# An antibody Fv against a TusA-related sulfurtransferase

An aspartate sits on the first strand of the target, a TusA-related sulfurtransferase from Betaproteobacteria, just before a cysteine-glycine-leucine loop. The binder, an antibody Fv, lies across this strand, reaching a helix on one side and neighbouring strands on the other.

Target: MKTLDVCGLSCPEPVVRTQAALKALPAGESLAVLADTATARDNILRTATQAGCRVRADNDGDAFRIVLTKA

Starting binder: VH: QVQLQESGPGLVKPSETLSLTCTVSGGSVSSDNYYWGWIRQPPGKGLEWIGSIFYNGYTRYNPSLKSRVTISVDTSKNQFSLKMNSMTAADTAVYYCARLALIDDSLGGSRNDEDGNYWGQGTLVTVSS VL: QSALTQPPSVSGAPGQRVAISCTGSSANKFELDSVHWYQQLPRTAPKLLIYGDDERASGVPDRFSGSQSGTSASLVITGLQPEDEADYFCQSIGFPGFALVFGTGTKVTVL

Predicted starting complex, target first:
């Protein structure tokens, strides 16, 4: 699965980079986004949902892996 | 063209602290697009990631090494560094510094279009009494 | 727990095709993330060959290709050449903490 690491980046970069990656992602394909804050996770989930993606959050401890599937 | 060069002692006594520095030239450590990492390879064996640092001080460490490792960055010198406490013979390895991409460039750009020196040449560190 | 298993060695004659597998542990809680491939020539540092599962780094010949499907990835070399004799490592993200994990390494021998 293609992976975008936005850990350590300040707002708005996690969302900006996610939007750019989604634009390049082929329809029906999935992207994993790695984030280190709940704020970044929530903003990525909201942005991807507004873009019509199916979304899933896979949390492990303090880390956030968000799986986005482009329609 | 970015180049990375490791520097530090090649011989460390058991229980002492390893201190290595990576000097970056042809580019800046202050980048939103790259982590700066340390990787080691025992002679004849595989690669083990030690940790990485983003220029703003955000770090990640290999959980098996985290208790004795510190990675830091000095943007004014364009350098990043590794300290590893309590060295043992098992820590004898070639130590590499590396530039690591933050994003998979296949999705939206050419951030990995630079050839060659993504890794330093490596420095052998021997732990011996 | 994350481990990436590769065969210890593969071999082929010049012009042949070889494939190197990279397999994640079934104990992983996540699908296999992006896989990168490194070539390490004798007594040299590793060099990025493939990134993002299937993208060739700049200057890498198109006889090198990568693919990924779930918990497994593959590097394929077609038209095998003597200069391809090297060690090859896959690399992905492991848990906890998004640690970088390297594969066990594969020695490619050109007969």
């Amino acid at each position: 699965m293609k992976t975008l690491d936005v850990c350590g980046l300040s707002c708005p970069e996690p969302v900006v980079r996610t939007q750019a990656a989604l634009k390049a992602l082929p329809a029906g394909e999935s992207l994993a986004v790695l984030a280190d804050t709940a704020t970044a996770r929530d903003n990525i989930l909201r942005t991807a949902t507004q873009a019509g993606c199916r979304v899933r959050a896979d949390n492990d401890g303090d880390a956030f892996r968000i799986v986005l599937t482009k329609a | 063209q970015v180049q990375l060069q490791e520097s530090g002692p090649g011989l460390v006594k058991p229980s002492e602290t390893l201190s290595l520095t990576c000097t970056v030239s042809g580019g800046s450590v202050s980048s939103d697009n790259y982590y700066w990492g340390w990787i080691r390879q025992p002679p004849g064996k595989g690669l083990e990631w030690i940790g990485s640092i983003f220029y703003n001080g955000y770090t990640r460490y290999n959980p098996s090494l985290k208790s004795r490792v510190t990675i830091s960055v000095d943007t004014s010198k364009n350098q990043f560094s590794l300290k590893m406490n309590s060295m043992t013979a098992a820590d004898t390895a070639v130590y590499y510094c590396a530039r690591l991409a933050l994003i998979d460039d296949s999705l939206g750009g050419s951030r990995n279009d630079e050839d060659g020196n993504y890794w330093g040449q490596g420095t052998l560190v021997t732990v011996s009494s | 727990q994350s481990a990436l298993t590769q065969p210890p060695s593969v071999s082929g004659a010049p012009g042949q095709r070889v494939a190197i597998s990279c397999t994640g542990s079934s104990a992983n809680k996540f699908e296999l993330d992006s896989v990168h491939w490194y070539q390490q020539l004798p007594r040299t540092a590793p060099k990025l060959l493939i990134y993002g599962d299937d993208e060739r780094a700049s200057g890498v010949p198109d006889r090198f290709s990568g693919s990924q499907s779930g918990t497994s990835a593959s590097l394929v070399i077609t038209g095998l050449q003597p200069e391809d004799e090297a060690d090859y490592f896959c690399q992905s993200i492991g848990f906890p903490g998004f640690a970088l994990v390297f594969g066990t390494g594969t020695k490619v021998t050109v007969l």

Nothing here is measured in a laboratory: structures and effects alike are computed predictions. Binder residues carry H: (heavy) or L: (light) and are numbered sequentially along each chain, while target residues have no prefix. Each mutant is made from, and compared with, the best design so far, called the reference.

## The rim and the first strand

Predicted affinity following H:R111Y is essentially unchanged. Neither side chain at this CDR-H3 position touches the target steadily, which probably explains the tolerance. The swap is not kept.

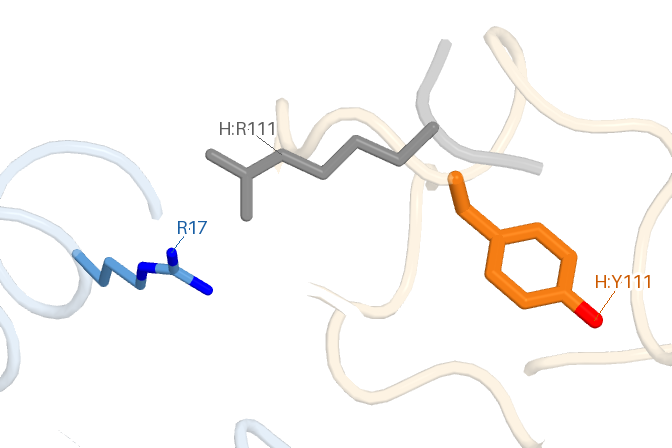
H:R111Y near Arg17, with the old side chain gray, the new one orange and target residues blue. Each close-up shows one of several predicted models, with close polar atoms joined by dashes; the text counts only contacts that most of the models share.

The H:R111Y + L:D33H mutant is modelled as about equal to the reference, which stays. Position H:111 again makes no steady contact. In CDR-L1, L:Asp33 packs against Thr3 and Arg65 and forms a salt bridge with the latter, whereas histidine hydrogen-bonds to both. Those bonds may compensate for the lost charge pair.

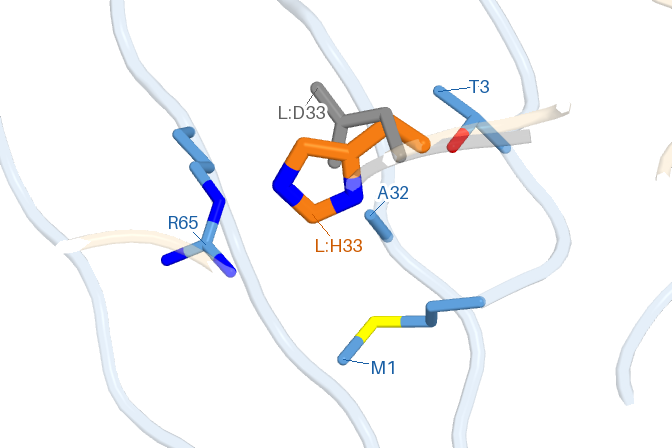
L:D33H with Met1, Thr3 and Arg65.

For H:Y58N + H:L102Y, computed affinity is lower. The ring of H:Tyr58 in CDR-H2 covers Cys7, Gly8 and Asp36, while the smaller asparagine only grazes the last two. In CDR-H3, H:Leu102 rests on Asp5, a contact tyrosine does not hold. Either loss could be responsible.

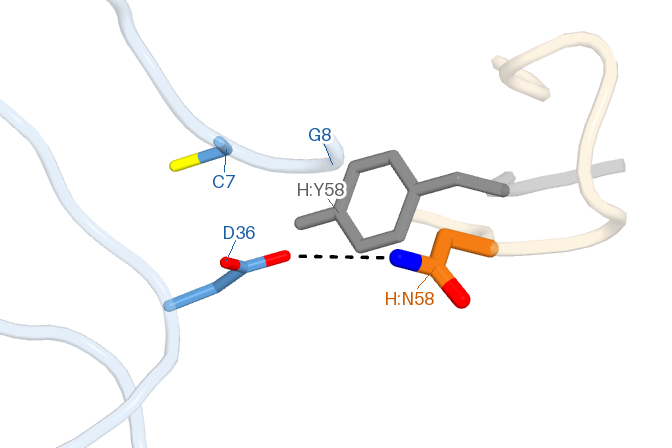
H:Y58N with Cys7, Gly8 and Asp36.

L:S34P + L:D53N appears, in the prediction, to bind far more weakly, and the pose shifts. L:Ser34 hydrogen-bonds to Met1 and Thr3 through its backbone and side chain. Proline, lacking both an amide hydrogen and a hydroxyl, merely brushes Thr3. In CDR-L2, asparagine gives up the faint contact of L:Asp53 with Met1 and Lys2. The serine's network is the likelier loss, though the pair cannot be separated.

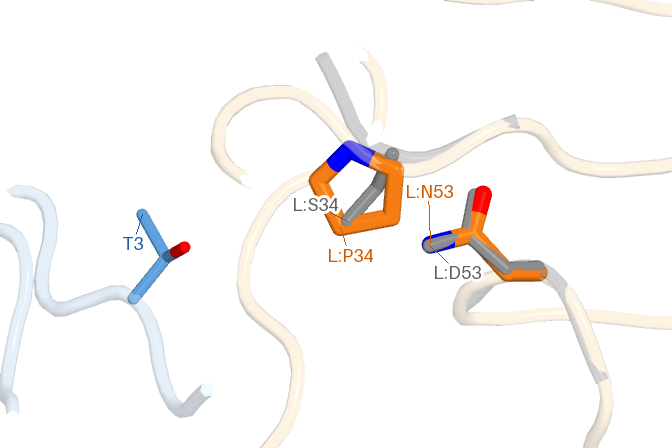
L:S34P + L:D53N near Thr3, with the old binder laid onto the new pose.

## The cysteine loop and the adjoining sheet

Predicted affinity improves with H:F54I + L:F30V, which becomes the reference. H:Phe54 lies against Gly8 and Leu9, and isoleucine keeps only Gly8. Valine drops the contact of L:Phe30 with Asp58. Elsewhere, H:Tyr58 gains a hydrogen bond to Asp36, and L:Asp53 engages Met1 and the Lys2 backbone. Smaller side chains may let the Fv settle differently, but neither swap can be credited alone.

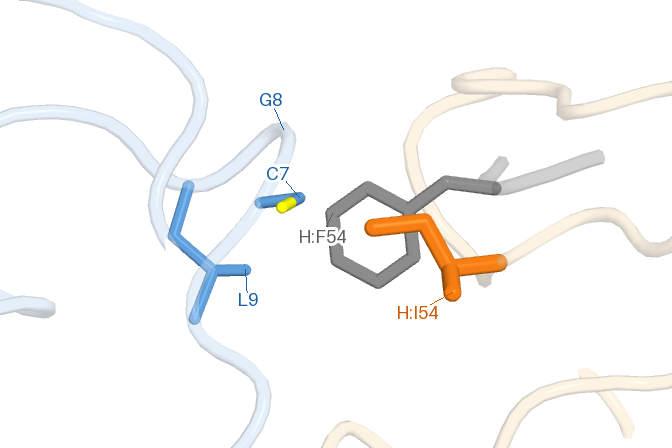
H:F54I with Cys7, Gly8 and Leu9.

Modelled affinity following H:I54T + H:L102H turns out lower. Threonine scarcely reaches Gly8. H:Leu102 both packs on Asp5 and pairs with it backbone to backbone. Histidine still bonds to that backbone but packs against Leu9 instead. Both swaps replace an aliphatic group with a more polar one, which may suit this shallow surface poorly.

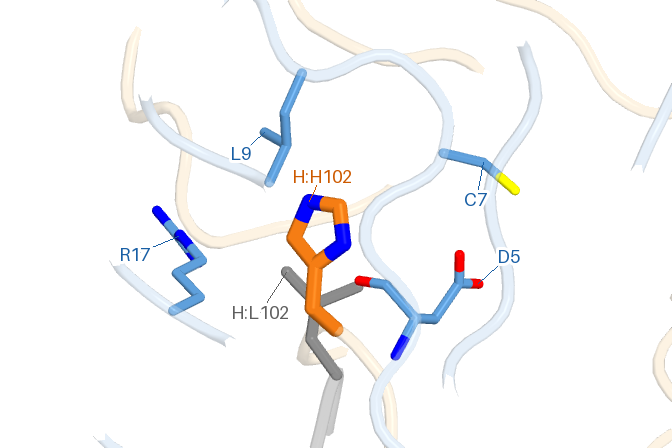
H:L102H with Asp5, Cys7, Leu9 and Arg17.

The L:F98L mutant, set against the reference, is a weaker predicted binder. L:Phe98 in CDR-L3 spans a nonpolar patch formed by Cys7, Leu34 and Ala63. Leucine keeps the last two but loses Cys7, suggesting that the patch needs the breadth of a ring.

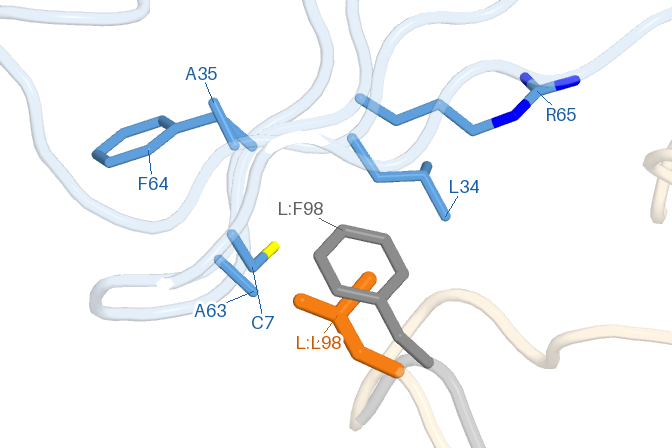
L:F98L with Cys7, Leu34 and Ala63.

For L:F98R, computed affinity is far lower. Arginine touches Ala63 and makes a backbone hydrogen bond to Asp60, but abandons both Cys7 and Leu34. A flexible, charged side chain is probably an even poorer cover for this patch than leucine.

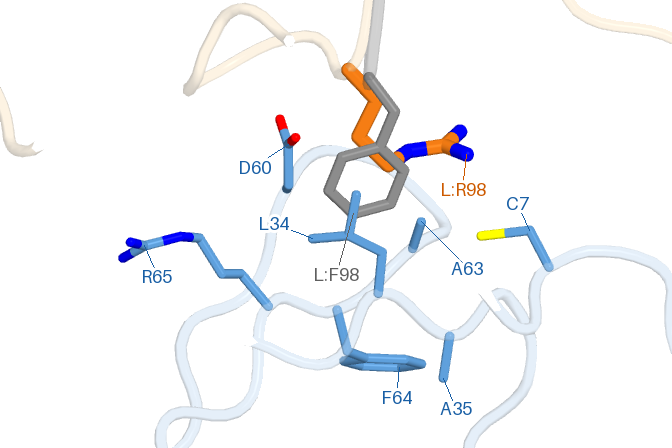
L:F98R with Cys7, Leu34, Asp60 and Ala63.

H:Y35K + H:I54S seems, by prediction, to weaken binding. In CDR-H1, H:Tyr35 packs against and hydrogen-bonds to Asp5. Lysine forms a salt bridge there and bonds to the Cys7 backbone. Serine, like threonine, hardly touches Gly8, while H:Asp105 comes close to the like-charged Asp5 and L:Glu31 loses its salt bridges to Arg56 and Arg65. These costs may outweigh the new charge pair.

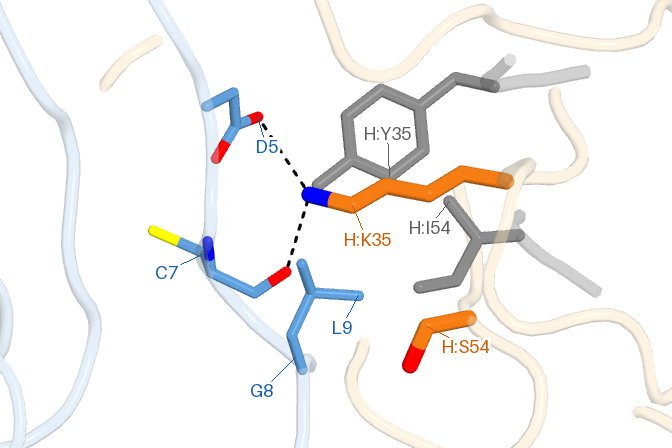
H:Y35K + H:I54S with Asp5, Cys7, Gly8 and Leu9.

## The CDR-H3 and CDR-L3 loops

Predicted affinity improves with H:S106D, the new reference. Serine only skims Lys2, and aspartate has no steady partner, so the contacts do not explain the gain. Long-range attraction to the lysine or a change in loop shape is possible.

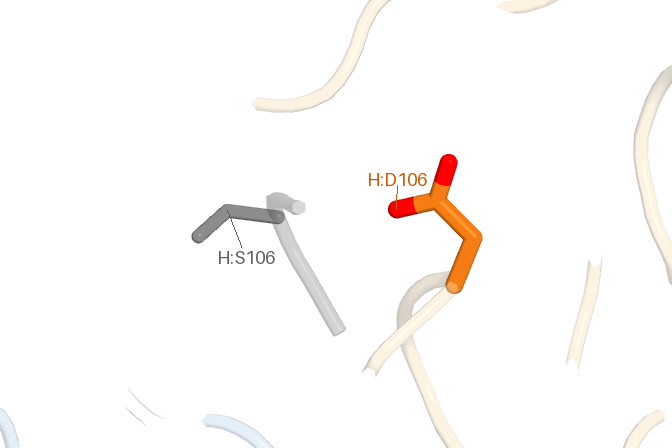
H:S106D, with the old binder laid onto the new pose and no target residue close enough to draw.

Modelled affinity following L:F98L, now made in this reference, is far lower. Leucine again holds Leu34 and Ala63 without reaching Cys7, and the backbone bond between H:Leu102 and Asp5 again disappears. The ring may therefore help to position the heavy chain as well.

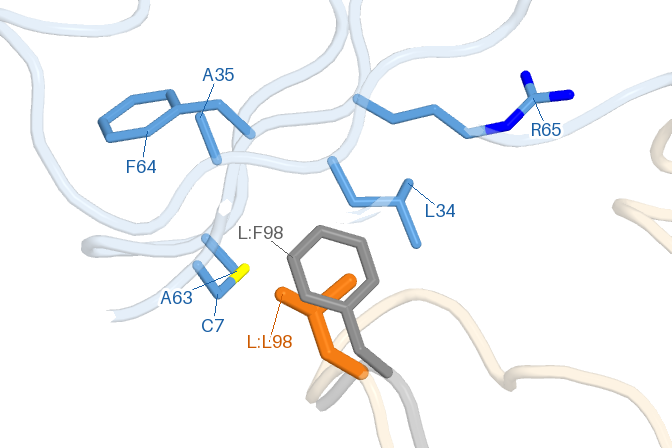
L:F98L with Cys7, Leu34, Ala63 and Arg65.

The L:S34L + L:F95P mutant is predicted to be a much weaker binder than the reference. Leucine still packs on Thr3 but loses the serine's backbone bond to Met1. L:Phe95 in CDR-L3 spreads over Asp58, Asn59, Asp60, Ala63 and Arg65, whereas proline just brushes Asp60. CDR-H3 also loses backbone bonds to Thr3 and Asp5, so the damage extends beyond the swapped positions.

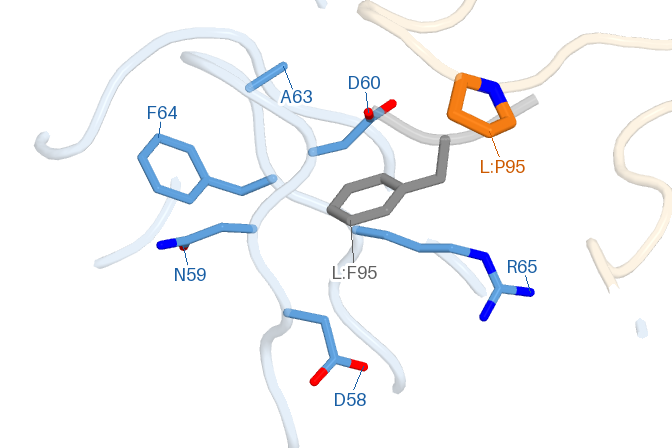
L:F95P with Asp58, Asn59, Asp60, Ala63 and Arg65.

For H:D32G + L:F98L, computed affinity is lower. Glycine in CDR-H1 keeps the backbone hydrogen bond to the helix residue Arg17 but cannot form the aspartate's salt bridge. Leucine once more misses Cys7. Since L:F98L alone already lowers predicted affinity, this mutant does not show that the salt bridge matters.

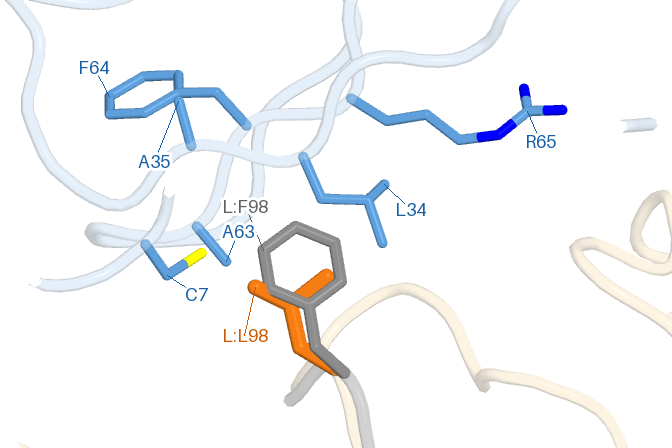
L:F98L with Cys7, Leu34, Ala63 and Phe64.

## The amino terminus and its flanks

H:Y34F + L:L32F appears, in the model, to bind far more weakly. Neither residue at H:34 contacts the target steadily. L:Leu32 pairs its backbone with Met1, which phenylalanine barely reaches, and CDR-H3 loses packing on Lys2 and Asp5. The bulkier ring may distort CDR-L1, although an internal role for the H:Tyr34 hydroxyl cannot be excluded.

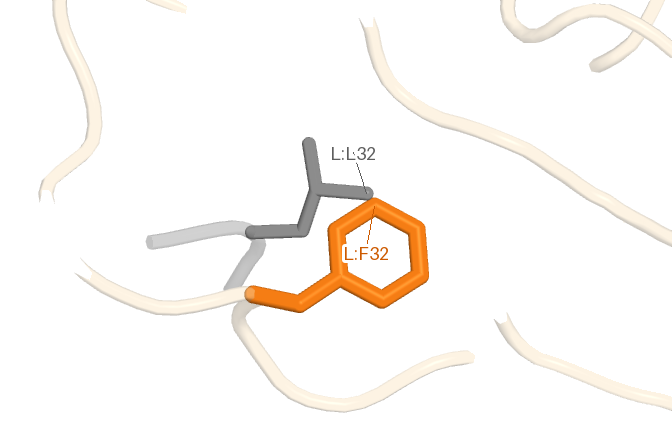
L:L32F, with no target residue close enough to draw.

Predicted affinity suffers with L:G52V + L:D53T. The backbone of L:Gly52 hydrogen-bonds to Lys2, while L:Asp53 packs on Met1 and bonds to its backbone. Neither replacement keeps a steady contact. Two beta-branched residues may deny CDR-L2 the shape it needs to meet the terminus.

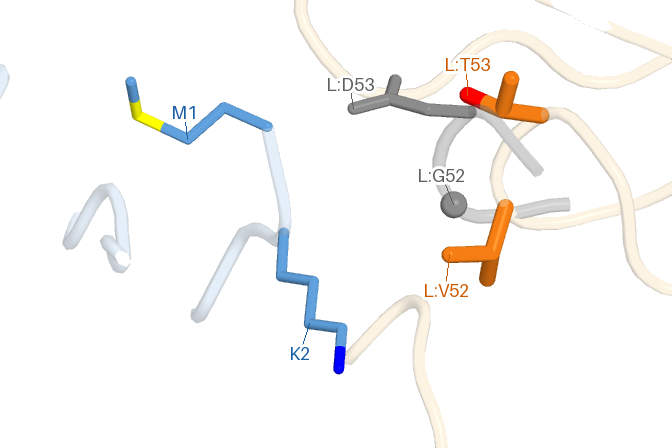
L:G52V + L:D53T with Met1 and Lys2.

Modelled affinity following H:Y35K + H:I103Y turns out higher, and this mutant becomes the reference. H:Tyr35 by now only grazes Asp5, whereas lysine forms a salt bridge with it. Tyrosine at H:103 keeps the isoleucine's contact with Leu4 and extends to Ala21, linking strand and helix. H:Asp105 also pairs with Lys2. Added charge pairing and nonpolar coverage could both contribute, though the earlier H:Y35K mutant shows that the lysine guarantees no gain.

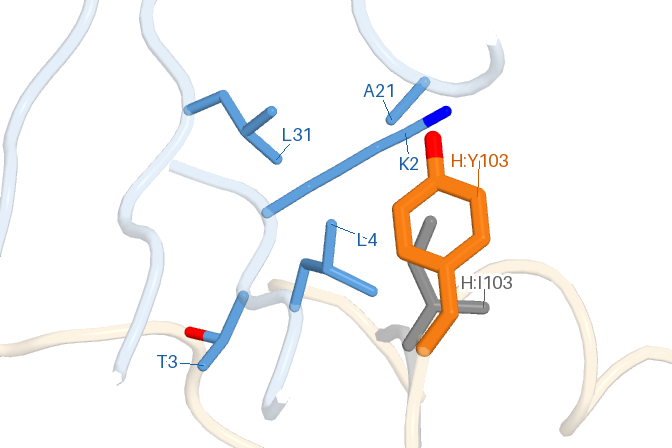
H:I103Y with Lys2, Leu4, Ala21 and Leu31.

The H:Y58G + L:D33W mutant, set against the reference, is a weaker predicted binder. Glycine removes the ring that covers Cys7 and Gly8. Tryptophan packs on Arg65 but gives up the salt bridge, and L:Glu31 loses both of its own. Histidine was tolerated at L:33, so bulk there or the uncovered loop seems a likelier cause than that aspartate's charge alone.

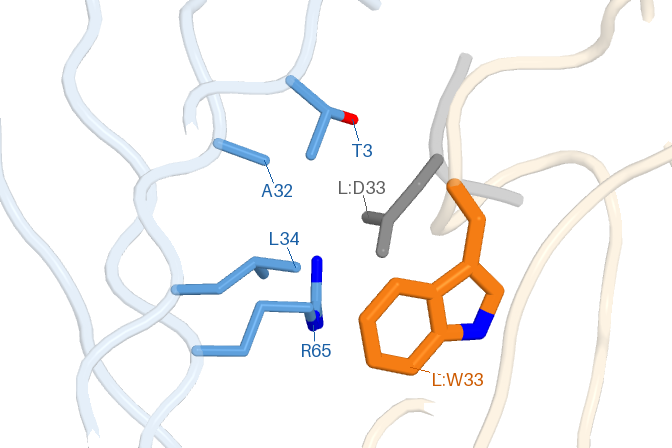
L:D33W with Thr3, Leu34 and Arg65.

For L:E31A, computed affinity is similar, and the reference stays. Alanine forfeits packing on Met1 and salt bridges to Arg56 and Arg65, while L:Asp33 takes over the backbone bond to Met1 from L:Ser34. Exposed salt bridges often contribute little because water competes for them, which may apply here.

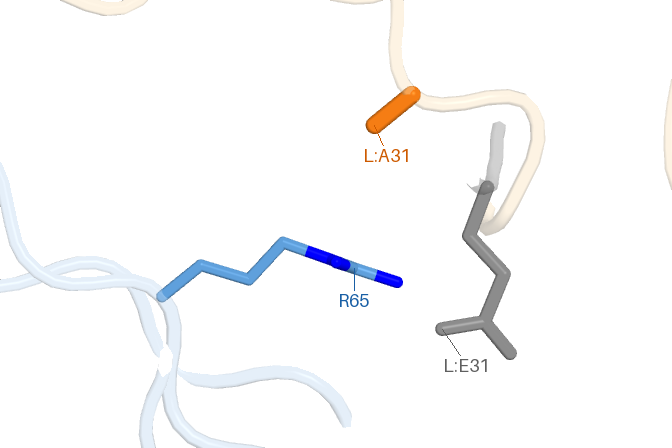
L:E31A near Arg65, with the old binder laid onto the new pose.

## What the target asks of a binder

The best design carries H:Y35K + H:F54I + H:I103Y + H:S106D + L:F30V. It is predicted to bind far better than the start, with a confidently modelled interface.

Best design: VH: QVQLQESGPGLVKPSETLSLTCTVSGGSVSSDNYKWGWIRQPPGKGLEWIGSIIYNGYTRYNPSLKSRVTISVDTSKNQFSLKMNSMTAADTAVYYCARLALYDDDLGGSRNDEDGNYWGQGTLVTVSS VL: QSALTQPPSVSGAPGQRVAISCTGSSANKVELDSVHWYQQLPRTAPKLLIYGDDERASGVPDRFSGSQSGTSASLVITGLQPEDEADYFCQSIGFPGFALVFGTGTKVTVL

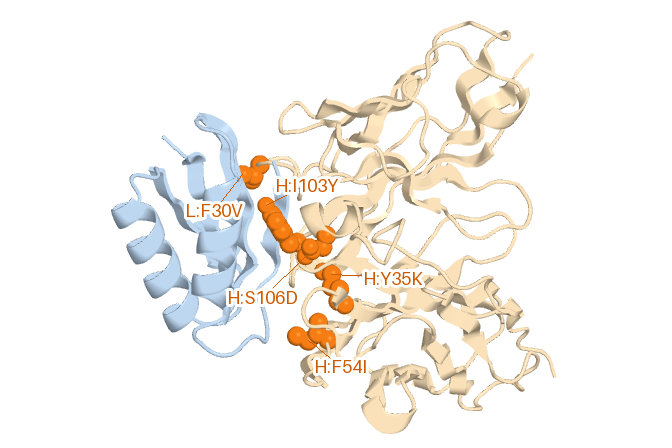
The whole final complex, with the target pale blue, the binder pale orange and side chains that differ from the start as orange spheres.

The predictions most clearly favor phenylalanine at L:98, spanning Cys7, Leu34 and Ala63. With weaker evidence from paired swaps, they favor rings at H:58 over the cysteine loop, at L:95 against Asp60 and Arg65, and at H:103 between Leu4 and Ala21. Aliphatic side chains appear to suit H:54 and H:102.

Along the first strand, the models favor backbone hydrogen bonds from L:Ser34, H:Asp104 and H:Leu102, with L:Gly52 and L:Asp53 preserved beside the terminus. In the best design, H:Lys35 and H:Arg60 meet Asp5, and an acidic CDR-H3 faces Lys2, with H:Asp106 helping for reasons that remain unclear. The charges at L:31, L:33 and H:111 each look negotiable.

The predictions argue against shrinking the rings at H:58, L:95 and L:98, and especially against arginine at L:98. They also caution against small polar residues at H:54, and against proline or extra bulk where CDR-L1 meets the amino terminus.